An arginine on one of the target's helices sits amid alanines, a serine and an aspartate, offering a binder both a charged tip and a long stem to rest against. The target is an HTH cro/C1-type domain-containing protein from Lentisphaerota, and the binder is a 64-residue minibinder.

Target sequence: MNTEQALKEIGERVKRYRLNRNLSQKEVAERAGIGLASVARLEDGQGSTLANLIRVLTALDALDSLDTFLPVPSISPIQLAKLHGRERRKASKKS

Starting binder: SLVRITEFEVDKDGIFVAYDDNGKEYAILIDKKTGDYILKDEDGEKVTNVSEEILARAKAFMNQ

In silico complex, binder last:
């Protein structure tokens, strides 16, 4: 699945969440504090800013989806031992 | 029976919109499969009762 297909899928899922709650695109836009055309573009698979996607998910009472698609990653016990229990704060030099 | 579009505007998010003579807002989009300019109503449904002239004006507005 490429980026374009993923945007289409996200848009179709947002539409389904909205319709399941019996909301128009205008009502979602009003609740999210964004423009009607921004909601229309998102649902059409033409993209959005991350902030506007989050605003739409909040308006749909669907923000708990973050726990599913981007959970907090675990750190391996071996890596944790190397860091003395500290989380990584920046990328390591790769050369 | 045709939708009477009276105004084109850029909304607060920088996106192109149209208004009819009752002040109702329409989103202007480009159909990714055909390249056609289309309007969608407040429910997200494609407006089928809009003239080709209005769609050409929407396209001209977006490309100025």
């Amino acid at each position: 699945m490429n980026t374009e297909q993923a945007l289409k899928e996200i848009g179709e899922r947002v539409k389904r969440y909205r319709l399941n709650r019996n909301l128009s695109q205008k009502e979602v836009a009003e609740r999210a504090g964004i423009g009607l055309a921004s909601v229309a573009r998102l649902e059409d698979g033409q993209g959005s800013t991350l902030a506007n996607l989050i605003r739409v998910l909040t308006a749909l009472d669907a923000l708990d989806s973050l726990d599913t698609f981007l959970p907090v990653p675990s750190i391996s016990p071996i890596q944790l031992a190397k860091l003395h229990g500290r989380e990584r704060r920046k990328a390591s030099k790769k050369s | 029976s045709l939708v009477r579009i009276t105004e084109f505007e850029v909304d607060k998010d920088g996106i192109f919109v149209a208004y009819d003579d009752n002040g109702k807002e329409y989103a202007i989009l480009i159909d990714k499969k055909t390249g056609d300019y289309i309007l969608k109503d407040e429910d997200g449904e494609k407006v089928t009762n809009v003239s080709e002239e209005i769609l050409a004006r929407a396209k001209a507005f977006m490309n100025q």

All structures and outcomes here are model predictions, and none has been checked by experiment. Each trial changes the incumbent, the best binder so far, which is replaced only when a variant scores above it.

Trial 1 combines K32T and E42T and scores far below the incumbent. Originally, the binder's loop residue Lys32 rests against target Gln46. Its Glu42, in another loop, makes backbone hydrogen bonds with target Gln25 and Lys26 and a salt bridge to that lysine. Threonine is short and uncharged, so it cannot keep the bridge. The variant has no reliable pose, and neither change can be singled out.

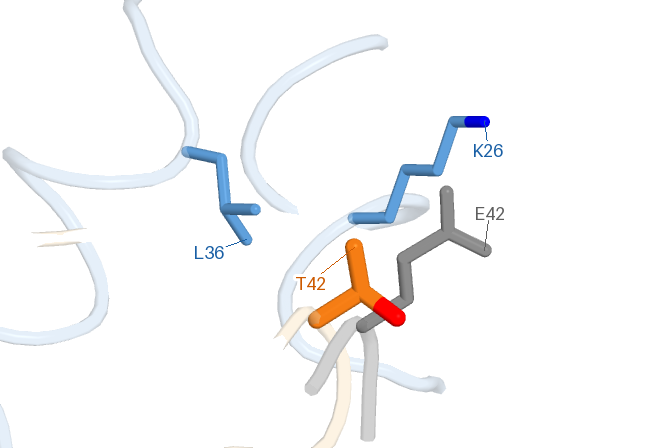
E42T near target Lys26 and Leu36, with the old side chain gray, the new one orange and target residues blue. These views use one predicted model apiece and draw its polar contacts as dashes; the description keeps to bonds found in a majority of the models.

Trial 2, D13N with E42N, is predicted to bind far worse. The binder's loop residue Asp13 normally hydrogen-bonds to target Ser38 and the backbone of Gly35. Both changes replace an acid with a neutral amide, and the model finds no convincing placement. Lost negative charge is a plausible cause, at either position or both.

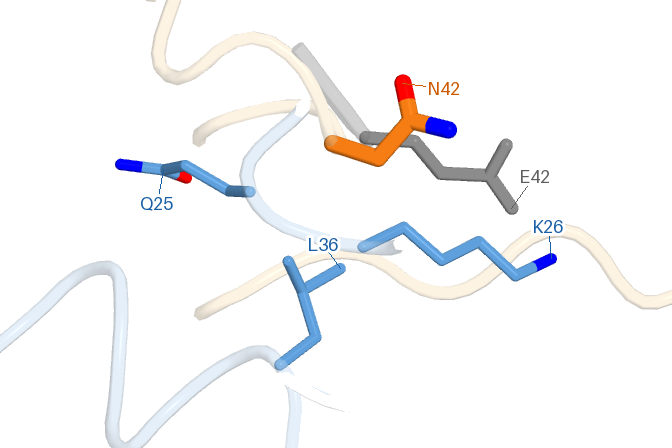
E42N beside target Gln25, Lys26 and Leu36.

With E9K, trial 3 scores far above the incumbent and replaces it. Position 9, on the binder's first strand, has no lasting contact with the target as either glutamate or lysine. The contacts do not explain the gain.

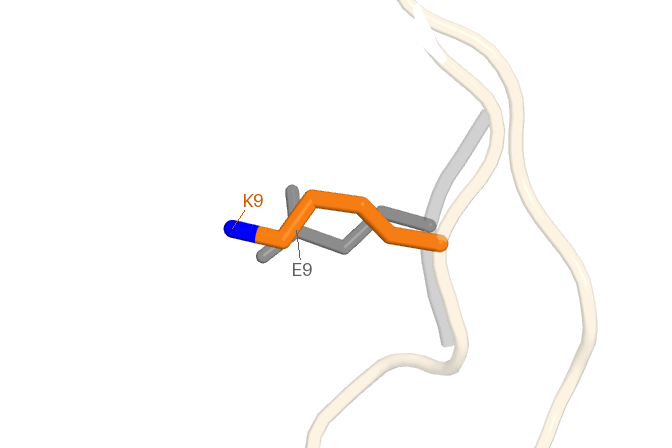
E9K, with no target residue close enough to draw.

Trial 4 pairs F16A with I38M and is predicted to bind far better, so both carry forward. On the binder's second strand, Phe16 only brushes target Ala37, and alanine gives up that touch. On the fourth, Met38 just reaches target Asp44, with which isoleucine has no steady contact. Such faint contacts hardly account for the result; an effect on the binder's own fold is possible.

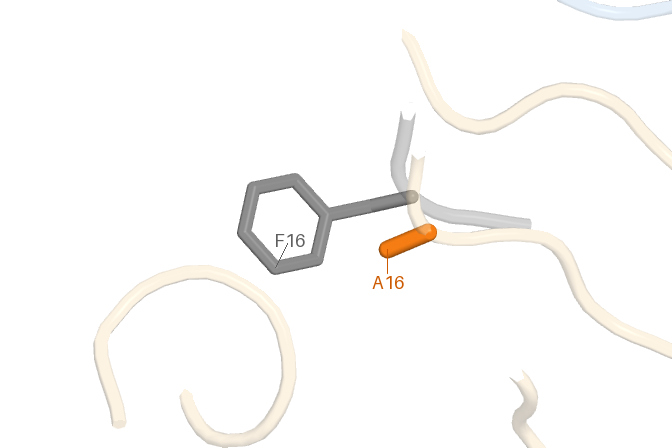
F16A, with no target residue within drawing range.

A27Y and K40V put trial 5 far below the incumbent. The binder's Ala27, on the third strand, lies against target Ala37, while its Lys40, on the fourth, forms a salt bridge with target Asp44. Tyrosine demands much more room and valine removes the charge. Either could explain why no dependable pose emerges.

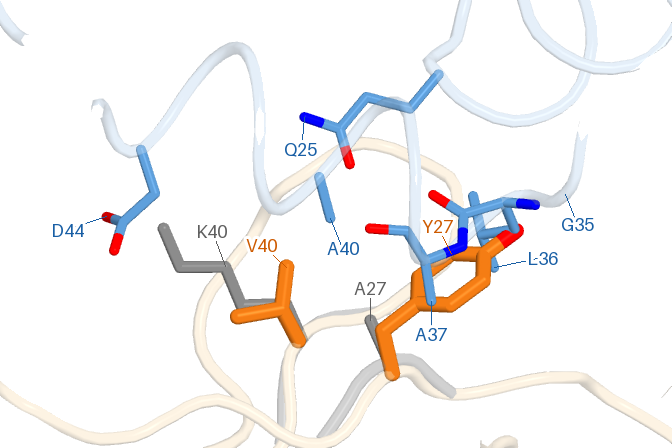
A27Y and K40V laid onto the earlier design's pose, near target Leu36, Ala37, Ala40 and Asp44.

Trial 6, K32N, scores level with the incumbent, which stays. Where the binder's lysine leans on target Gln46, asparagine only grazes Gln46 and Lys8. Close packing by this side chain therefore seems dispensable.

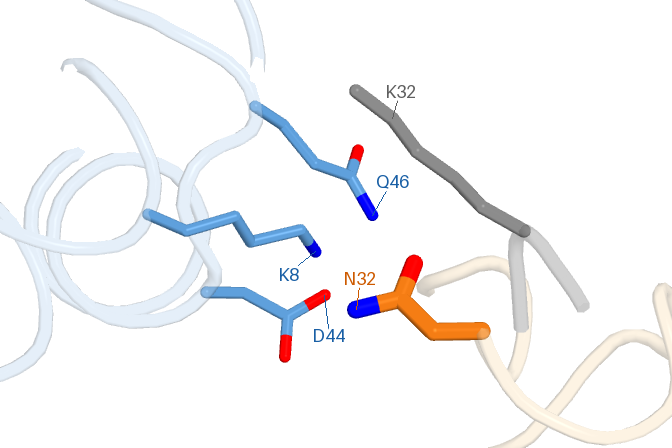
K32N near target Lys8, Asp44 and Gln46, with the old binder laid onto the new pose.

In trial 7, A27F alone is predicted to bind far worse. A ring replaces the methyl group that meets target Ala37, and the model cannot settle on a complex. The surfaces probably approach too closely here for an aromatic side chain, which could also account for trial 5.

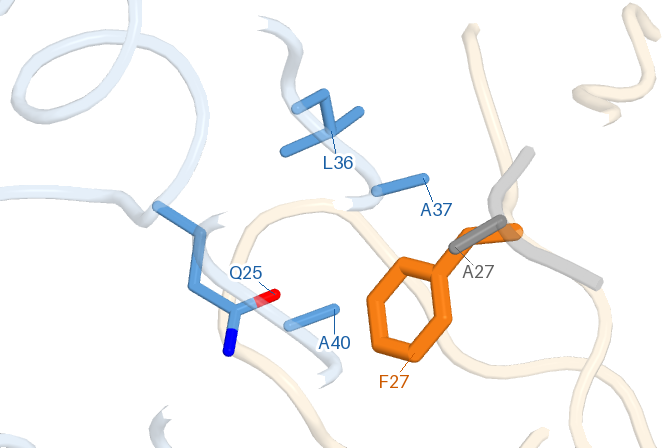
A27F beside target Gln25, Leu36, Ala37 and Ala40.

Trial 8 introduces I15W and A27W and falls far below the incumbent. The binder's Ile15, on the second strand, normally covers target Ala37, Ser38 and Arg41. With both tryptophans there is no trustworthy pose. Crowding at position 27 may suffice, so this says little about position 15.

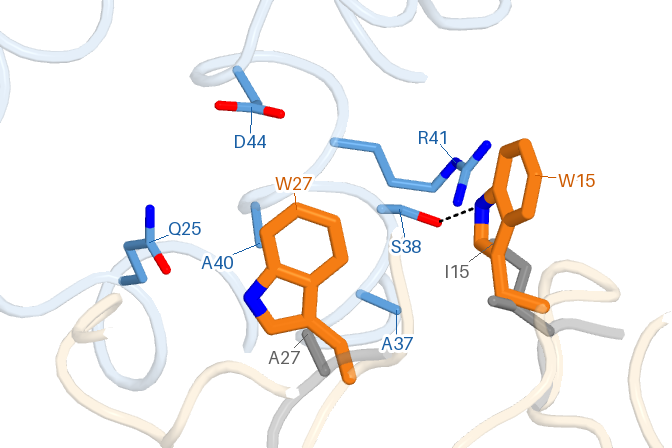
I15W and A27W around target Ala37, Ser38, Ala40 and Arg41.

L29P, in trial 9, is predicted to bind far worse. On the binder's third strand, Leu29 nestles against target Ala40, Arg41 and Asp44; proline scarcely reaches Asp44. Next door, binder Ile30 loses its backbone hydrogen bond to target Gln46, and binder Lys32 trades Gln46 for a bond to the backbone of target Asp44. Proline suits strands poorly, so it likely distorts this one besides removing hydrophobic contact.

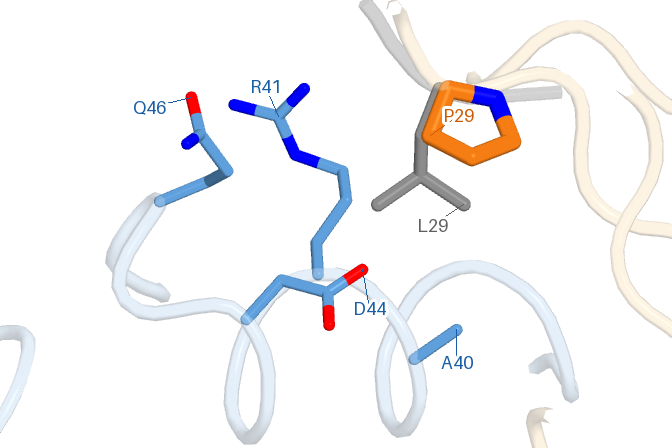
L29P facing target Ala40, Arg41, Asp44 and Gln46.

Trial 10, K12S with E25P, scores below the incumbent. The binder's loop residue Lys12 hydrogen-bonds to the backbone of target Gly33 and lies along Ile34, and serine keeps neither contact. Binder position 25, on the third strand, still meets target Leu36 as proline. The shortened side chain at 12 may be responsible, though proline could also strain the strand.

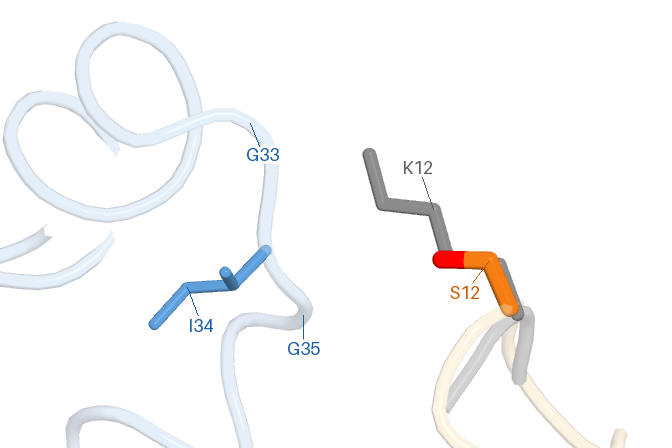
K12S near target Gly33, Ile34 and Gly35.

Trial 11 brings I15F and E45D and is predicted to bind better, making it the new incumbent. The binder's Phe15 covers the same target residues as isoleucine: Ala37, Ser38 and Arg41. Its flat ring may fit better along the arginine. Binder loop position 45 makes no steady contact before or after, but the two changes are not tested apart.

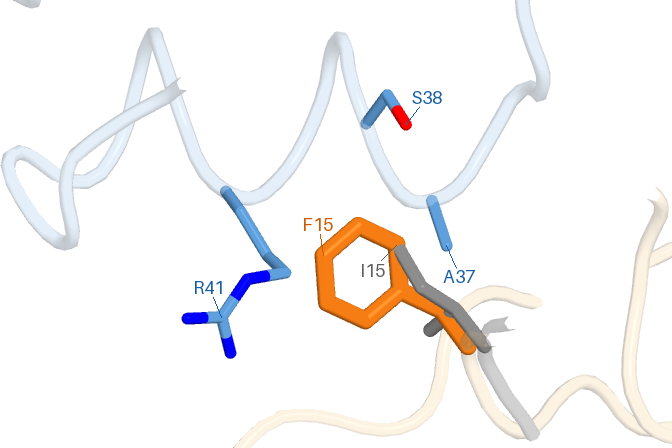
I15F against target Ala37, Ser38 and Arg41.

For trial 12, E42D, predicted binding is about unchanged, and glutamate stays. The binder's shorter aspartate loses the salt bridge to target Lys26 but still lies against it and keeps both backbone bonds. Binder Gly44 adds a backbone hydrogen bond to target Gln25. The bridge appears expendable, at least when the charge and backbone pairing remain.

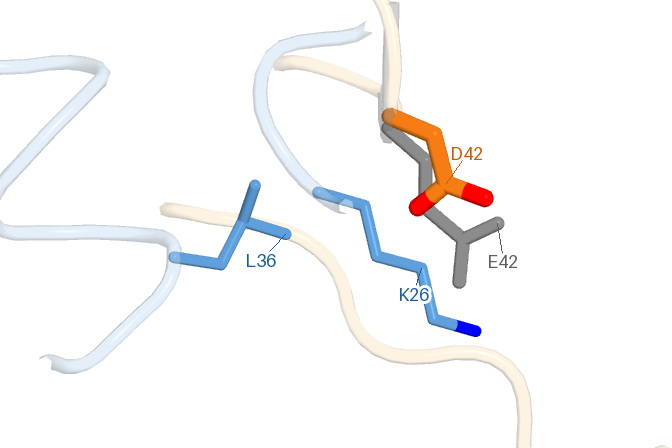
E42D next to target Lys26 and Leu36.

A16L with L29F leaves trial 13 below the incumbent. The binder's Leu16 has no steady target contact, where alanine skims Ala37. Its Phe29 still meets target Ala40, Arg41 and Asp44, but binder Ile30 and Lys32 both lose hold of target Gln46. The larger ring may prop the strand away, although Leu16 could contribute.

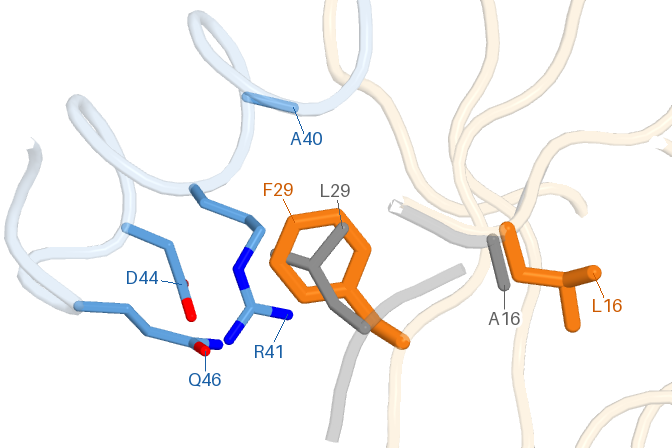
L29F and A16L, with target Ala40, Arg41, Asp44 and Gln46.

Trial 14, K12R plus I30M, scores on a par with the incumbent and is not kept. The binder's Arg12 preserves the hydrogen bond to target Gly33 and spreads across Gly33, Ile34 and Gly35. Its Met30 keeps the bond to target Gln46, as suits a contact made through the backbone.

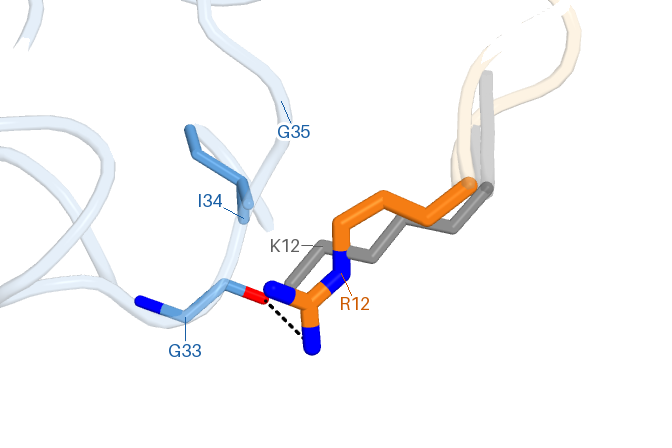
K12R along target Gly33, Ile34 and Gly35.

Trial 15 makes D13F and D41S and is predicted to bind far worse. The binder's Phe13 lies over target Gly33, Ile34 and Gly35 but cannot make aspartate's hydrogen bonds to Gly35 and Ser38. Binder Lys12 also loses its contacts, while binder loop position 41 still only brushes target Gln25. Nonpolar packing seems a poor substitute for these bonds, though D41S may share the blame.

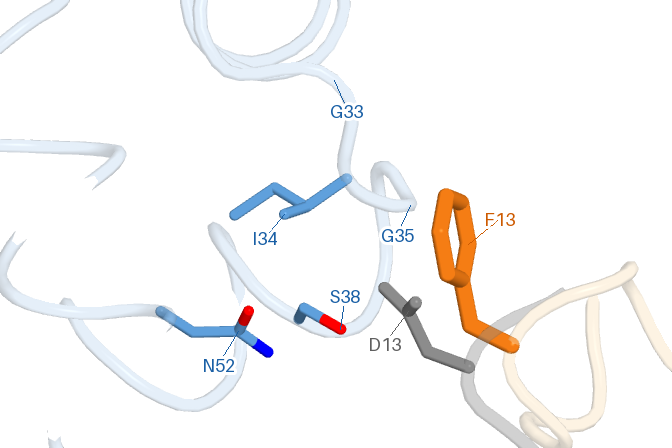
D13F among target Gly33, Ile34, Gly35, Ser38 and Asn52.

K12Q and F15N, in trial 16, score about even with the incumbent, which remains. The binder's Gln12 retains the bond to target Gly33 and touches Ile34 and Gly35, suggesting that reach matters more than charge. Its Asn15 leaves target Arg41 but stays against Ala37 and hydrogen-bonds to Ser38, perhaps offsetting the lost ring.

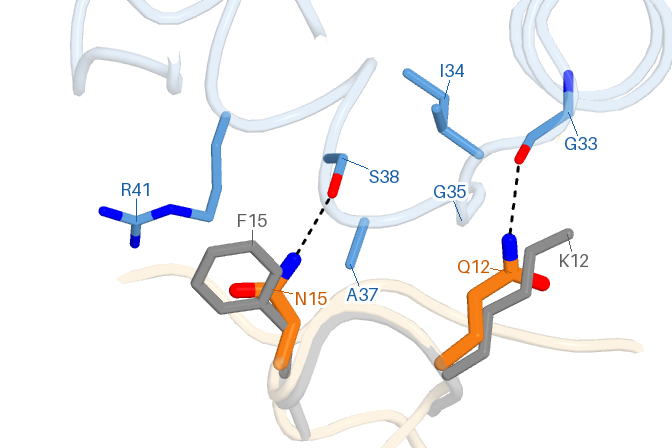
F15N and K12Q near target Gly33, Ile34, Gly35, Ala37, Ser38 and Arg41.

Trial 17, M38K with G44S, scores far below the incumbent. The binder's Lys38 gains a salt bridge to target Asp44, and its Asp45 another to target Lys15. However, binder Ser44 loses glycine's light touch on target Gln25, and binder Glu42 picks up target Leu36 while losing its backbone bond to Lys26. Replacing a flexible glycine may reshape the loop at a cost the new bridges cannot repay.

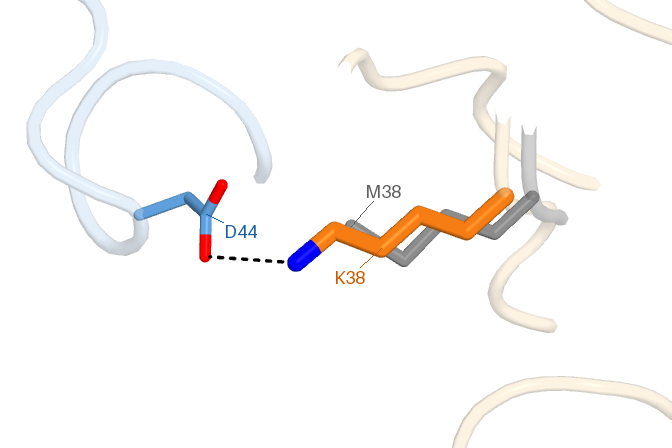
M38K opposite target Asp44.

Trial 18 joins A16L and D41P and is predicted to bind far worse. The binder's Leu16 just skims target Ala37, as alanine does, and its Pro41 loses a faint contact with target Gln25. Binder Lys40 abandons its salt bridge with target Asp44 for Gln25, and binder Glu42 loses its backbone bond to Gln25. New contacts from binder Glu42 to target Leu36 and binder Asp45 to target Arg18 do not compensate. Proline probably reshapes the loop, though Leu16 is not cleared.

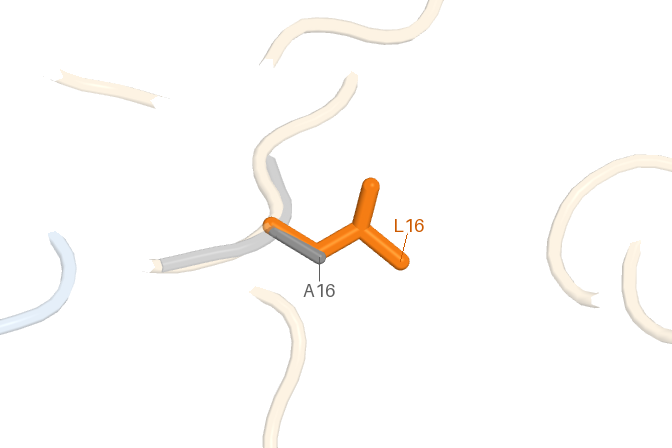
A16L, with no target residue near enough to show.

The best design comes from trial 11 and carries E9K, I15F, F16A, I38M and E45D. It scores far above the start, with a confidently modelled interface.

Final binder: SLVRITEFKVDKDGFAVAYDDNGKEYAILIDKKTGDYMLKDEDGDKVTNVSEEILARAKAFMNQ

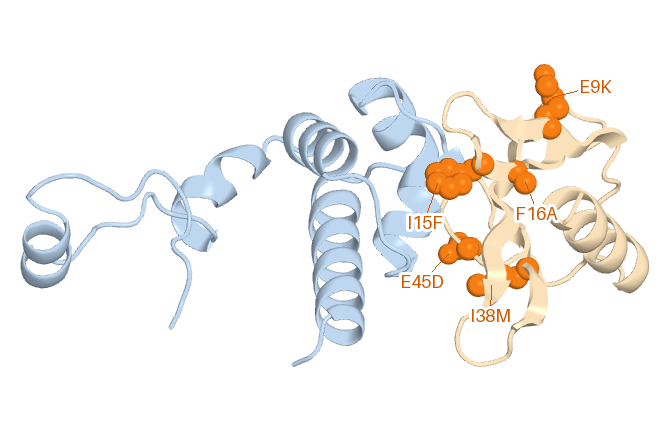
The final complex, with the target pale blue, the binder pale orange and side chains that differ from the start as orange spheres.

Against this target, the predictions favor a close fit along the helix bearing Ala37, Ala40 and Arg41. The binder does best with small alanine at 27, leucine at 29 and phenylalanine at 15, although asparagine at 15 holds level alongside Gln12. For the target's Gly33 to Ser38 stretch, they favor a long hydrogen-bond donor at binder position 12, whether lysine, arginine or glutamine, and aspartate at 13.

Backbone hydrogen bonds secure the edges, from binder position 30 to target Gln46 and from an acidic residue at 42 to target Gln25 and Lys26. The best design also keeps its Lys40 paired with target Asp44. Lysine at binder position 9, and Ala16 with Met38, are favored for reasons the contacts leave open. The predictions argue against aromatic rings at 27, proline at 29, and changes that disturb those backbone bonds, even when they add salt bridges.